User: The target is phenylphosphate carboxylase subunit delta from Phycisphaerae: MMPTADQVNTLVVDVDGVLTDGAIHVHENGTQSVRFCVKDGLGLVRWRESGRTLVAITGRDRPEVKDRLASLGFHAVRTGVKDKALTLQEVAKTLDLSCASMIAVGDDLPDLDMFALAGFSACPADAVMAVREQAGTVLEAPGGHGAIRELVDRILGSGVSTP

The starting nanobody is: QVQLQESGGGLVQPGGSLRLSCAASGFRLRYSLMNWVRQAPEKGLEWVSAILGISGKQYYKDSVKGRFTVSRDNAKNTLYLQMNSLKPEDAAQYYCAKGRHVFRLEFEYRGQGTQVTVSS

Predicted structure:
């Protein structure tokens, strides 16, 4: 069930498969790239500018990902994470936040523990089946194609009616 | 299709032990937040313990911490609650329950329960 704006003050996102489509482009020179959706970026900025908190928790440690998240003004970024539930609790304590007022967004099995601790959860349309079955809301947009923008618009009411 | 069947309750003296079991069918425990909850006569549901699906991290109500241990066997799709040093205030109908969130007393599925009685 989608929370109302008064019920949440923190958005916690995974990166791969949520802010991206989960693809990694491996180039002949050994570098890698991922693709971000600019519509999601504006959604994240709107969330932050509403006085709410942005948190990213990801199992990967990627310089270009850190740079993108920094440019969007995330309040906490945790990379290389093996235990997302433990990390979420540590971030909540550090920032003096309640997990009950968080919405967590993930697309794959490691994200399920965040769903259990956060007060609310959502997933992109193309999340794996186990995640779609557990999320409180399954978004219409896929990861890396506006899923986070859709979520923010539905919670904050940016001129789009909630379905 | 989803079924939860609790067992292992009974009568025990104060200070005694019981091990409750919950056999699950229709879903996999390894992906699910599972809870033990209890209800004493004329009282509401009280959360007792939870175990996370992926990590297996365990959570306990303060009054049972150190005395109760939640665990699971993913191969048997069975949840357990080991209850040691039982007190009269632990007497209740015990249920296993599948939920979405640890901090909310909302459950998608709950079993029929098993009775724990603590008396001399």
């Amino acid at each position: 069930m989608m929370p109302t704006a008064d019920q949440v003050n923190t958005l916690v996102v995974d990166v791969d498969g949520v802010l991206t489509d989960g693809a990694i482009h491996v180039h002949e020179n050994g570098t890698q790239s991922v693709r971000f959706c600019v519509k999601d970026g504006l959604g994240l900025v709107r969330w932050r500018e509403s006085g709410r908190t942005l948190v990213a928790i990801t199992g990967r440690d990627r310089p270009e990902v850190k740079d993108r998240l920094a440019s969007l003004g995330f309040h906490a970024v945790r990379t290389g994470v093996k235990d997302k539930a433990l990390t979420l609790q540590e971030v909540a304590k550090t920032l003096d936040l309640s997990c009950a007022s968080m919405i967590a967004v993930g697309d794959d099995l490691p994200d399920l523990d965040m769903f259990a601790l956060a007060g609310f959860s959502a997933c992109p349309a193309d999340a794996v089946m186990a995640v779609r079955e557990q999320a409180g809301t399954v978004l219409e947009a896929p990861g890396g194609h506006g899923a986070i923008r859709e979520l923010v618009d539905r919670i904050l009411g940016s001129g789009v009616s909630t379905p | 299709q989803v079924q939860l069947q609790e067992s292992g309750g009974g009568l025990v003296q104060p200070g005694g032990s019981l091990r409750l079991s919950c056999a699950a069918s229709g879903f996999r425990l390894r992906y699910s937040l599972m809870n033990w909850v209890r209800q004493a006569p004329e009282k509401g549901l009280e959360w007792v313990s939870a175990i996370l699906g992926i990590s297996g991290k365990q959570y306990y109500k303060d009054s049972v911490k150190g005395r109760f241990t939640v665990s699971r066997d993913n191969a048997k799709n069975t949840l357990y609650l080991q209850m040691n040093s039982l007190k009269p205030e632990d007497a209740a109908q015990y249920y296993c329950a599948k939920g979405r969130h640890v901090f909310r007393l909302e459950f998608e599925y709950r079993g029929q329960g098993t009775q724990v009685t603590v008396s001399s």

How does it sit?

Advisor: Every structure and binding outcome here is a computed prediction, not a measurement. Numbering is sequential along each chain, without an antibody scheme.

In CDR1, Tyr31 rests on target Leu109 and Ala130. In CDR2, Leu52, Ile54 and Ser55 surround target Asp113. In CDR3, Arg100, His101, Val102 and Arg104 hydrogen-bond to the target's backbone.

User: Should L52N, I54E and R100H go into affinity maturation together?

Advisor: No; they are predicted to undermine binding. Originally, binder Leu52 lies against target Asp113, Ile54 covers target Leu109 and Leu112, and Arg100 bonds to the target backbone from Glu133 to Ala135. The variant cannot be placed reliably, so its contacts are unknown. Glutamate plausibly suits that greasy, acidic patch poorly, but no change is isolated.

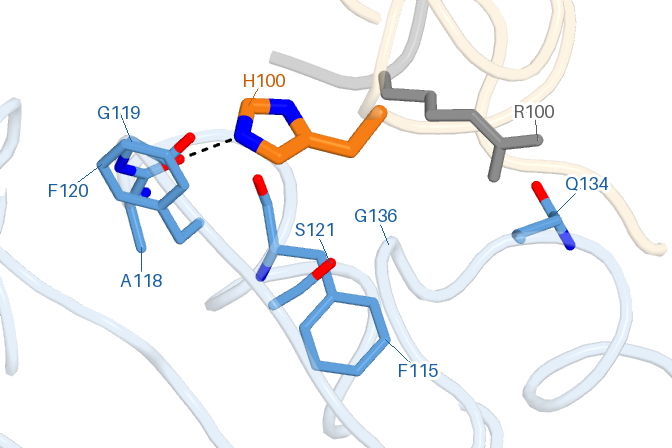
R100H is shown near target Phe115, Phe120 and Gln134, with the old side chain gray, the new one orange and target residues blue. The close-ups each come from a single predicted structure, whose polar contacts are dashed; the text counts only contacts that most of the models share.

User: How does F103M affect the bound state?

Advisor: The modelled bound state is destabilised. Binder Phe103 nestles against target Cys99 and Leu117, whereas methionine finds no lasting partner. The rigid ring probably fits this surface better, and it stays.

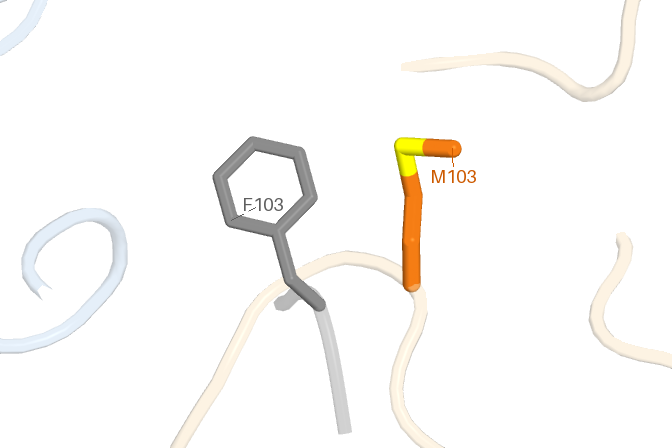
F103M is shown with the old binder laid onto the new pose and no target residue close enough to draw.

User: Does a design with R100K, H101Y, R104S and E106D bind more tightly or more loosely?

Advisor: Far more loosely, by prediction, so the start remains the current lead. Binder Arg100, His101 and Arg104 all bond to target backbone, while Glu106 has no stable contact. Replacing those anchors together may unseat CDR3, but the variant's placement is too uncertain to tell.

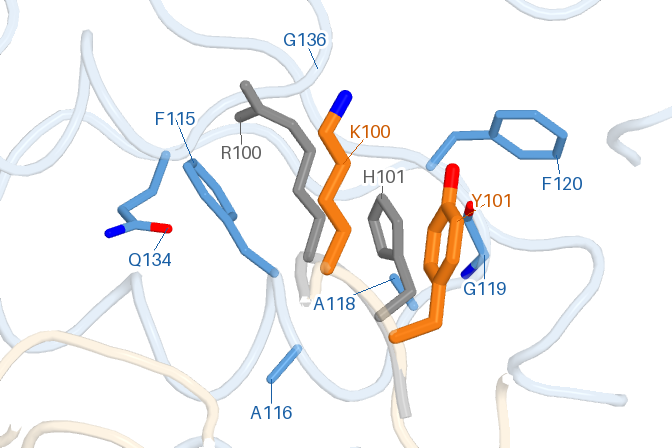
H101Y and R100K are laid onto the earlier design's pose, near target Phe115, Phe120 and Gln134.

User: What happens when the binder carries S32R?

Advisor: Predicted binding improves, making this the current lead. Binder Ser32 only grazes target Gln134, while the longer, positive arginine forms a salt bridge with target Glu133. Binder Tyr31 also gains a backbone hydrogen bond to target Gln134, although binder Arg100 loses its bond to target Glu133. The benefit may therefore involve more than the charge pair.

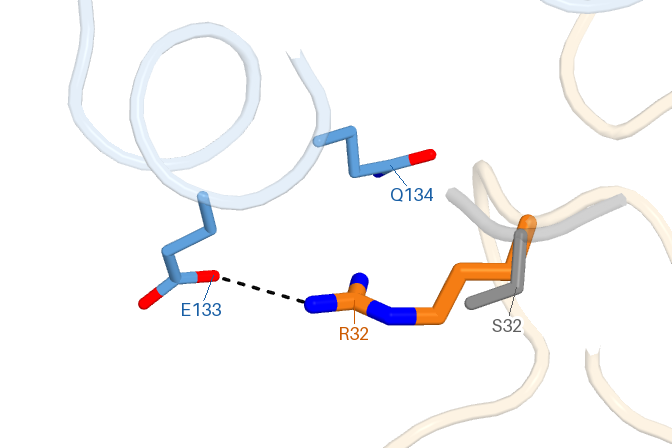
S32R is shown beside target Glu133 and Gln134.

User: True or false: V102L binds less tightly than the current lead.

Advisor: False; computed binding is roughly equal, and valine stays. Either residue makes the same backbone-to-backbone hydrogen bond with target Ala116. Packing shifts from target Ala116 to Leu117, apparently an even trade.

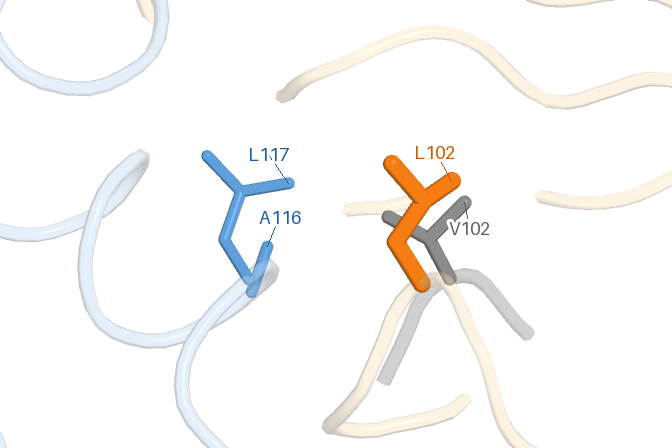
V102L is shown beside target Ala116 and Leu117.

User: Should G53P go into affinity maturation?

Advisor: Yes; it is predicted to boost binding and joins the current lead. Binder Gly53 hardly reaches target Asp113, whereas proline sits against both target Leu112 and Asp113. Its compact ring probably fills a gap and may stiffen CDR2.

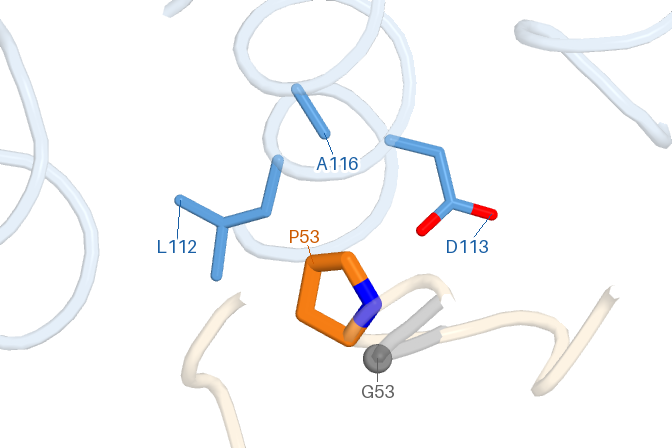
G53P is shown with target Leu112, Asp113 and Ala116.

User: How would you characterise the impact of R32Y, L52F and S55T?

Advisor: The modelled complex is greatly destabilised, so none is kept. Binder Tyr32 still touches target Gln134 but cannot form the salt bridge. Binder Phe52 spreads from target Asp113 onto Ala85 and Ala116, and Thr55 preserves serine's hydrogen bonds. Meanwhile, binder His101 loses contact with target Phe115 and Phe120, suggesting that added bulk disturbs the fit elsewhere.

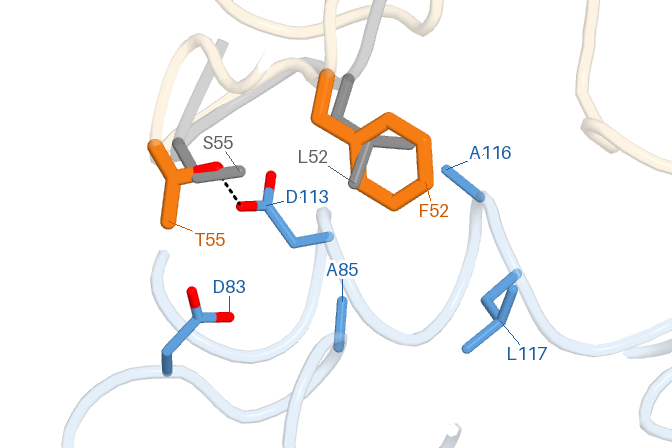
L52F and S55T are shown near target Ala85, Asp113 and Ala116.

User: Does R30E bind more tightly or more loosely than the current lead?

Advisor: More loosely in the prediction, so it is set aside. Neither side chain holds a target contact. Binder Arg32 slips off target Gln134 while binder Gly99 gains a backbone bond to it, which does not clearly explain the decline.

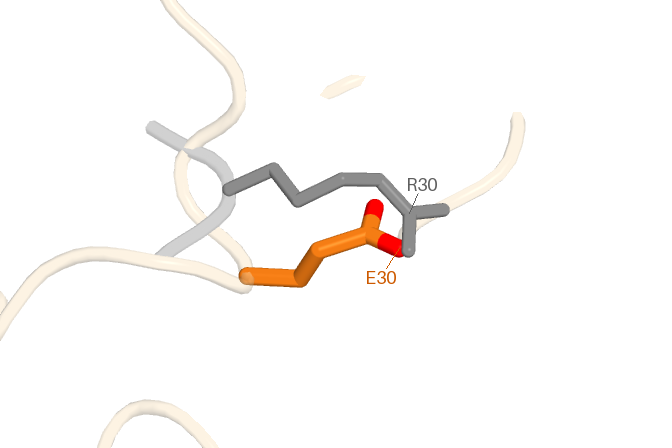
R30E is shown with no target residue close enough to draw.

User: What happens to binding with P53L?

Advisor: It is expected to deteriorate sharply, so proline stays. Leucine loses proline's packing on target Leu112 and Asp113, and neighbouring binder Ile54 loses its backbone hydrogen bond to that aspartate. This suggests that proline shapes the loop for its neighbour too.

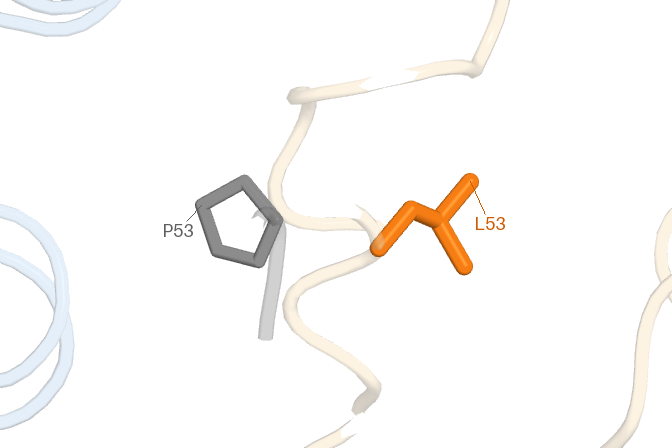
P53L is shown with the old binder laid onto the new pose and no target residue near enough to draw.

User: True or false: combining R32H, L33V, P53M and R100Q weakens binding.

Advisor: True; predicted binding is far weaker, and the current lead stands. Binder His32 trades the salt bridge for a hydrogen bond to target Gln134, Val33 still meets target Ala116, and Gln100 loses arginine's bonds to the target backbone. Binder Met53 loses proline's packing, and Ile54 again releases target Asp113. That echoes P53L, though the blame cannot be apportioned.

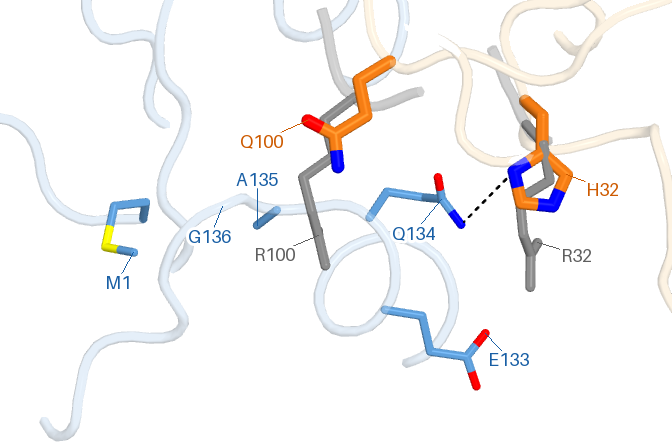
R100Q and R32H are shown near target Glu133, Gln134 and Ala135.

User: Should V102W be taken forward?

Advisor: No; it is predicted to undermine binding severely. Tryptophan touches target Ala116 and Leu117, but valine's backbone hydrogen bond with Ala116 disappears. The large ring probably pushes the main chains apart.

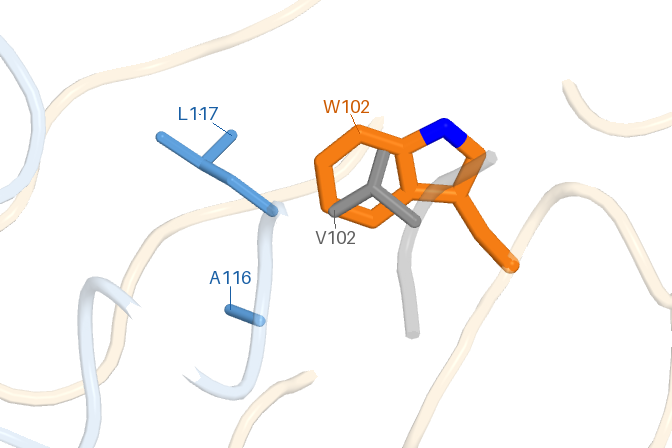
V102W is shown beside target Ala116 and Leu117.

User: What do H101Y, V102L and E108D do to the bound state?

Advisor: They stabilise it in the model and enter the current lead. Binder His101 bonds to the backbone of target Phe115, Ala118 and Gly119. Tyrosine instead bonds to the backbone and side chain of target Ser121, still lying against Gly119 and Phe120. Binder Leu102 keeps the backbone bond and adds target Leu117, while position 108 remains out of contact. Tyrosine's longer reach is a plausible cause, since V102L alone is neutral, but it is not isolated.

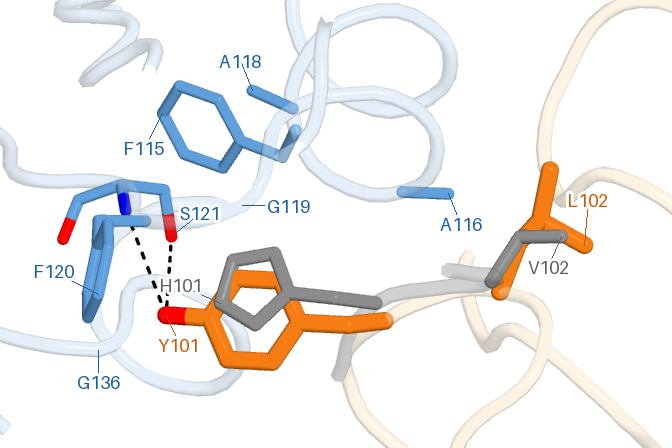
H101Y and V102L are shown with target Ala116, Gly119, Phe120 and Ser121.

User: Is binding tighter or looser with R28L, R32A and G56A?

Advisor: Neither; it is computed to be about the same, so the current lead is unchanged. Binder positions 28 and 56 have no lasting contact before or after. Binder Ala32 gives up the salt bridge to target Glu133, which suggests that the bridge is dispensable in this background.

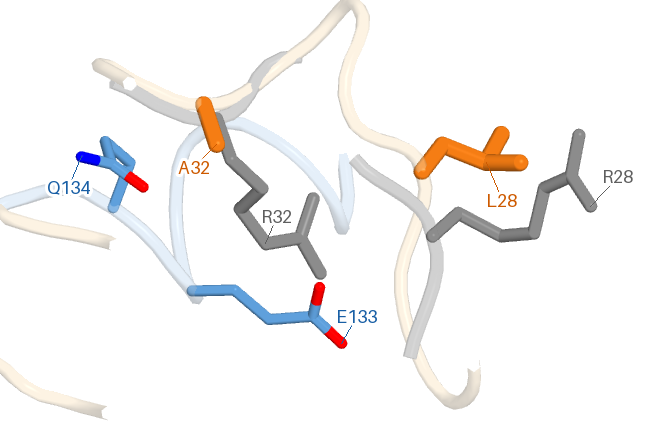
R32A and R28L are shown with target Glu133 and Gln134.

User: What happens with L29V, R30E, R32A and R100K?

Advisor: Predicted binding improves, and this design becomes the current lead. Binder Lys100 lies along target Ala135 and Gly136, replacing arginine's hydrogen bonds, and binder Arg104 gains packing on target Gly119. Binder Ala32 drops the salt bridge, while positions 29 and 30 stay off the target. These contacts do not readily explain the gain, especially as R30E alone is unfavourable in an earlier design.

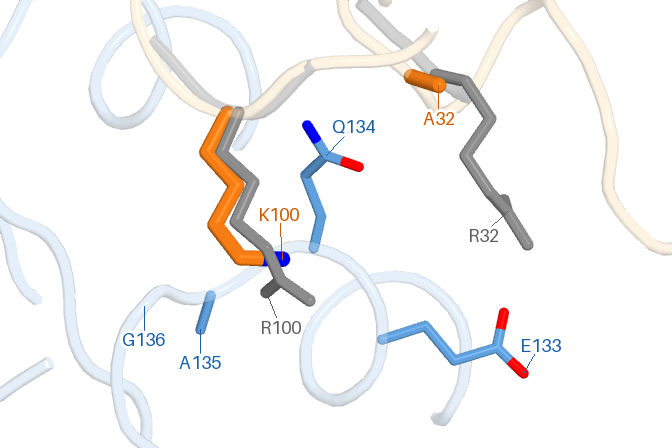
R100K and R32A are shown with target Glu133, Gln134, Ala135 and Gly136.

User: True or false: S55L, Y101R and L102I together bind less tightly than the current lead.

Advisor: True, far less tightly by prediction, so none is kept. Binder Leu55 touches target Leu109 but loses serine's hydrogen bonds to target Asp113, and binder Ile54 loses its bond there too. Binder Arg101 bonds to the backbone of target Ala118 and Gly119 instead of Ser121, while binder Ile102 retains the bond with target Ala116. Depriving the aspartate of polar partners probably contributes.

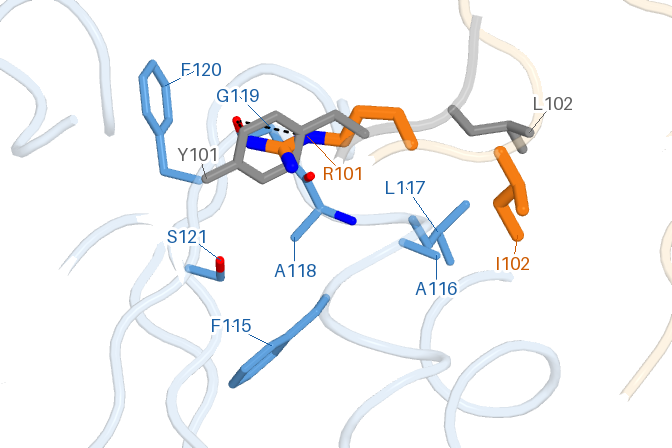
Y101R and L102I are shown near target Ala116, Ala118, Gly119 and Ser121.

User: Which design is best overall?

Advisor: The current lead, with L29V, R30E, S32A, G53P, R100K, H101Y, V102L and E108D, is predicted to bind far better than the start.

Its sequence is: QVQLQESGGGLVQPGGSLRLSCAASGFRVEYALMNWVRQAPEKGLEWVSAILPISGKQYYKDSVKGRFTVSRDNAKNTLYLQMNSLKPEDAAQYYCAKGKYLFRLEFDYRGQGTQVTVSS

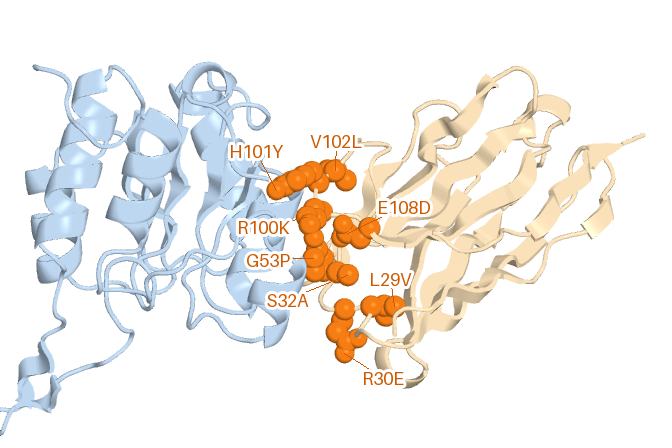
The final complex is shown with the target pale blue, the binder pale orange and side chains that differ from the start as orange spheres.

User: What does this target want from a binder?

Advisor: Around target Leu109, Leu112 and Asp113, the predictions favour hydrophobic cover from binder Tyr31, Pro53 and Ile54, with small, polar Ser55 bonding to the aspartate. Proline has the clearest support from single changes.

In CDR3, they favour Tyr101 reaching target Ser121, valine or leucine at 102 preserving the backbone bond to target Ala116, and aromatic Phe103. The best design also keeps binder Arg104 against target Gly119. Arginine or lysine can serve at binder position 100, and a salt bridge to target Glu133 appears optional.

They disfavour long side chains at binder position 53, tryptophan at 102 and methionine at 103. Combinations that put acid or extra bulk into CDR2 also fare poorly, as does replacing several CDR3 anchors at once.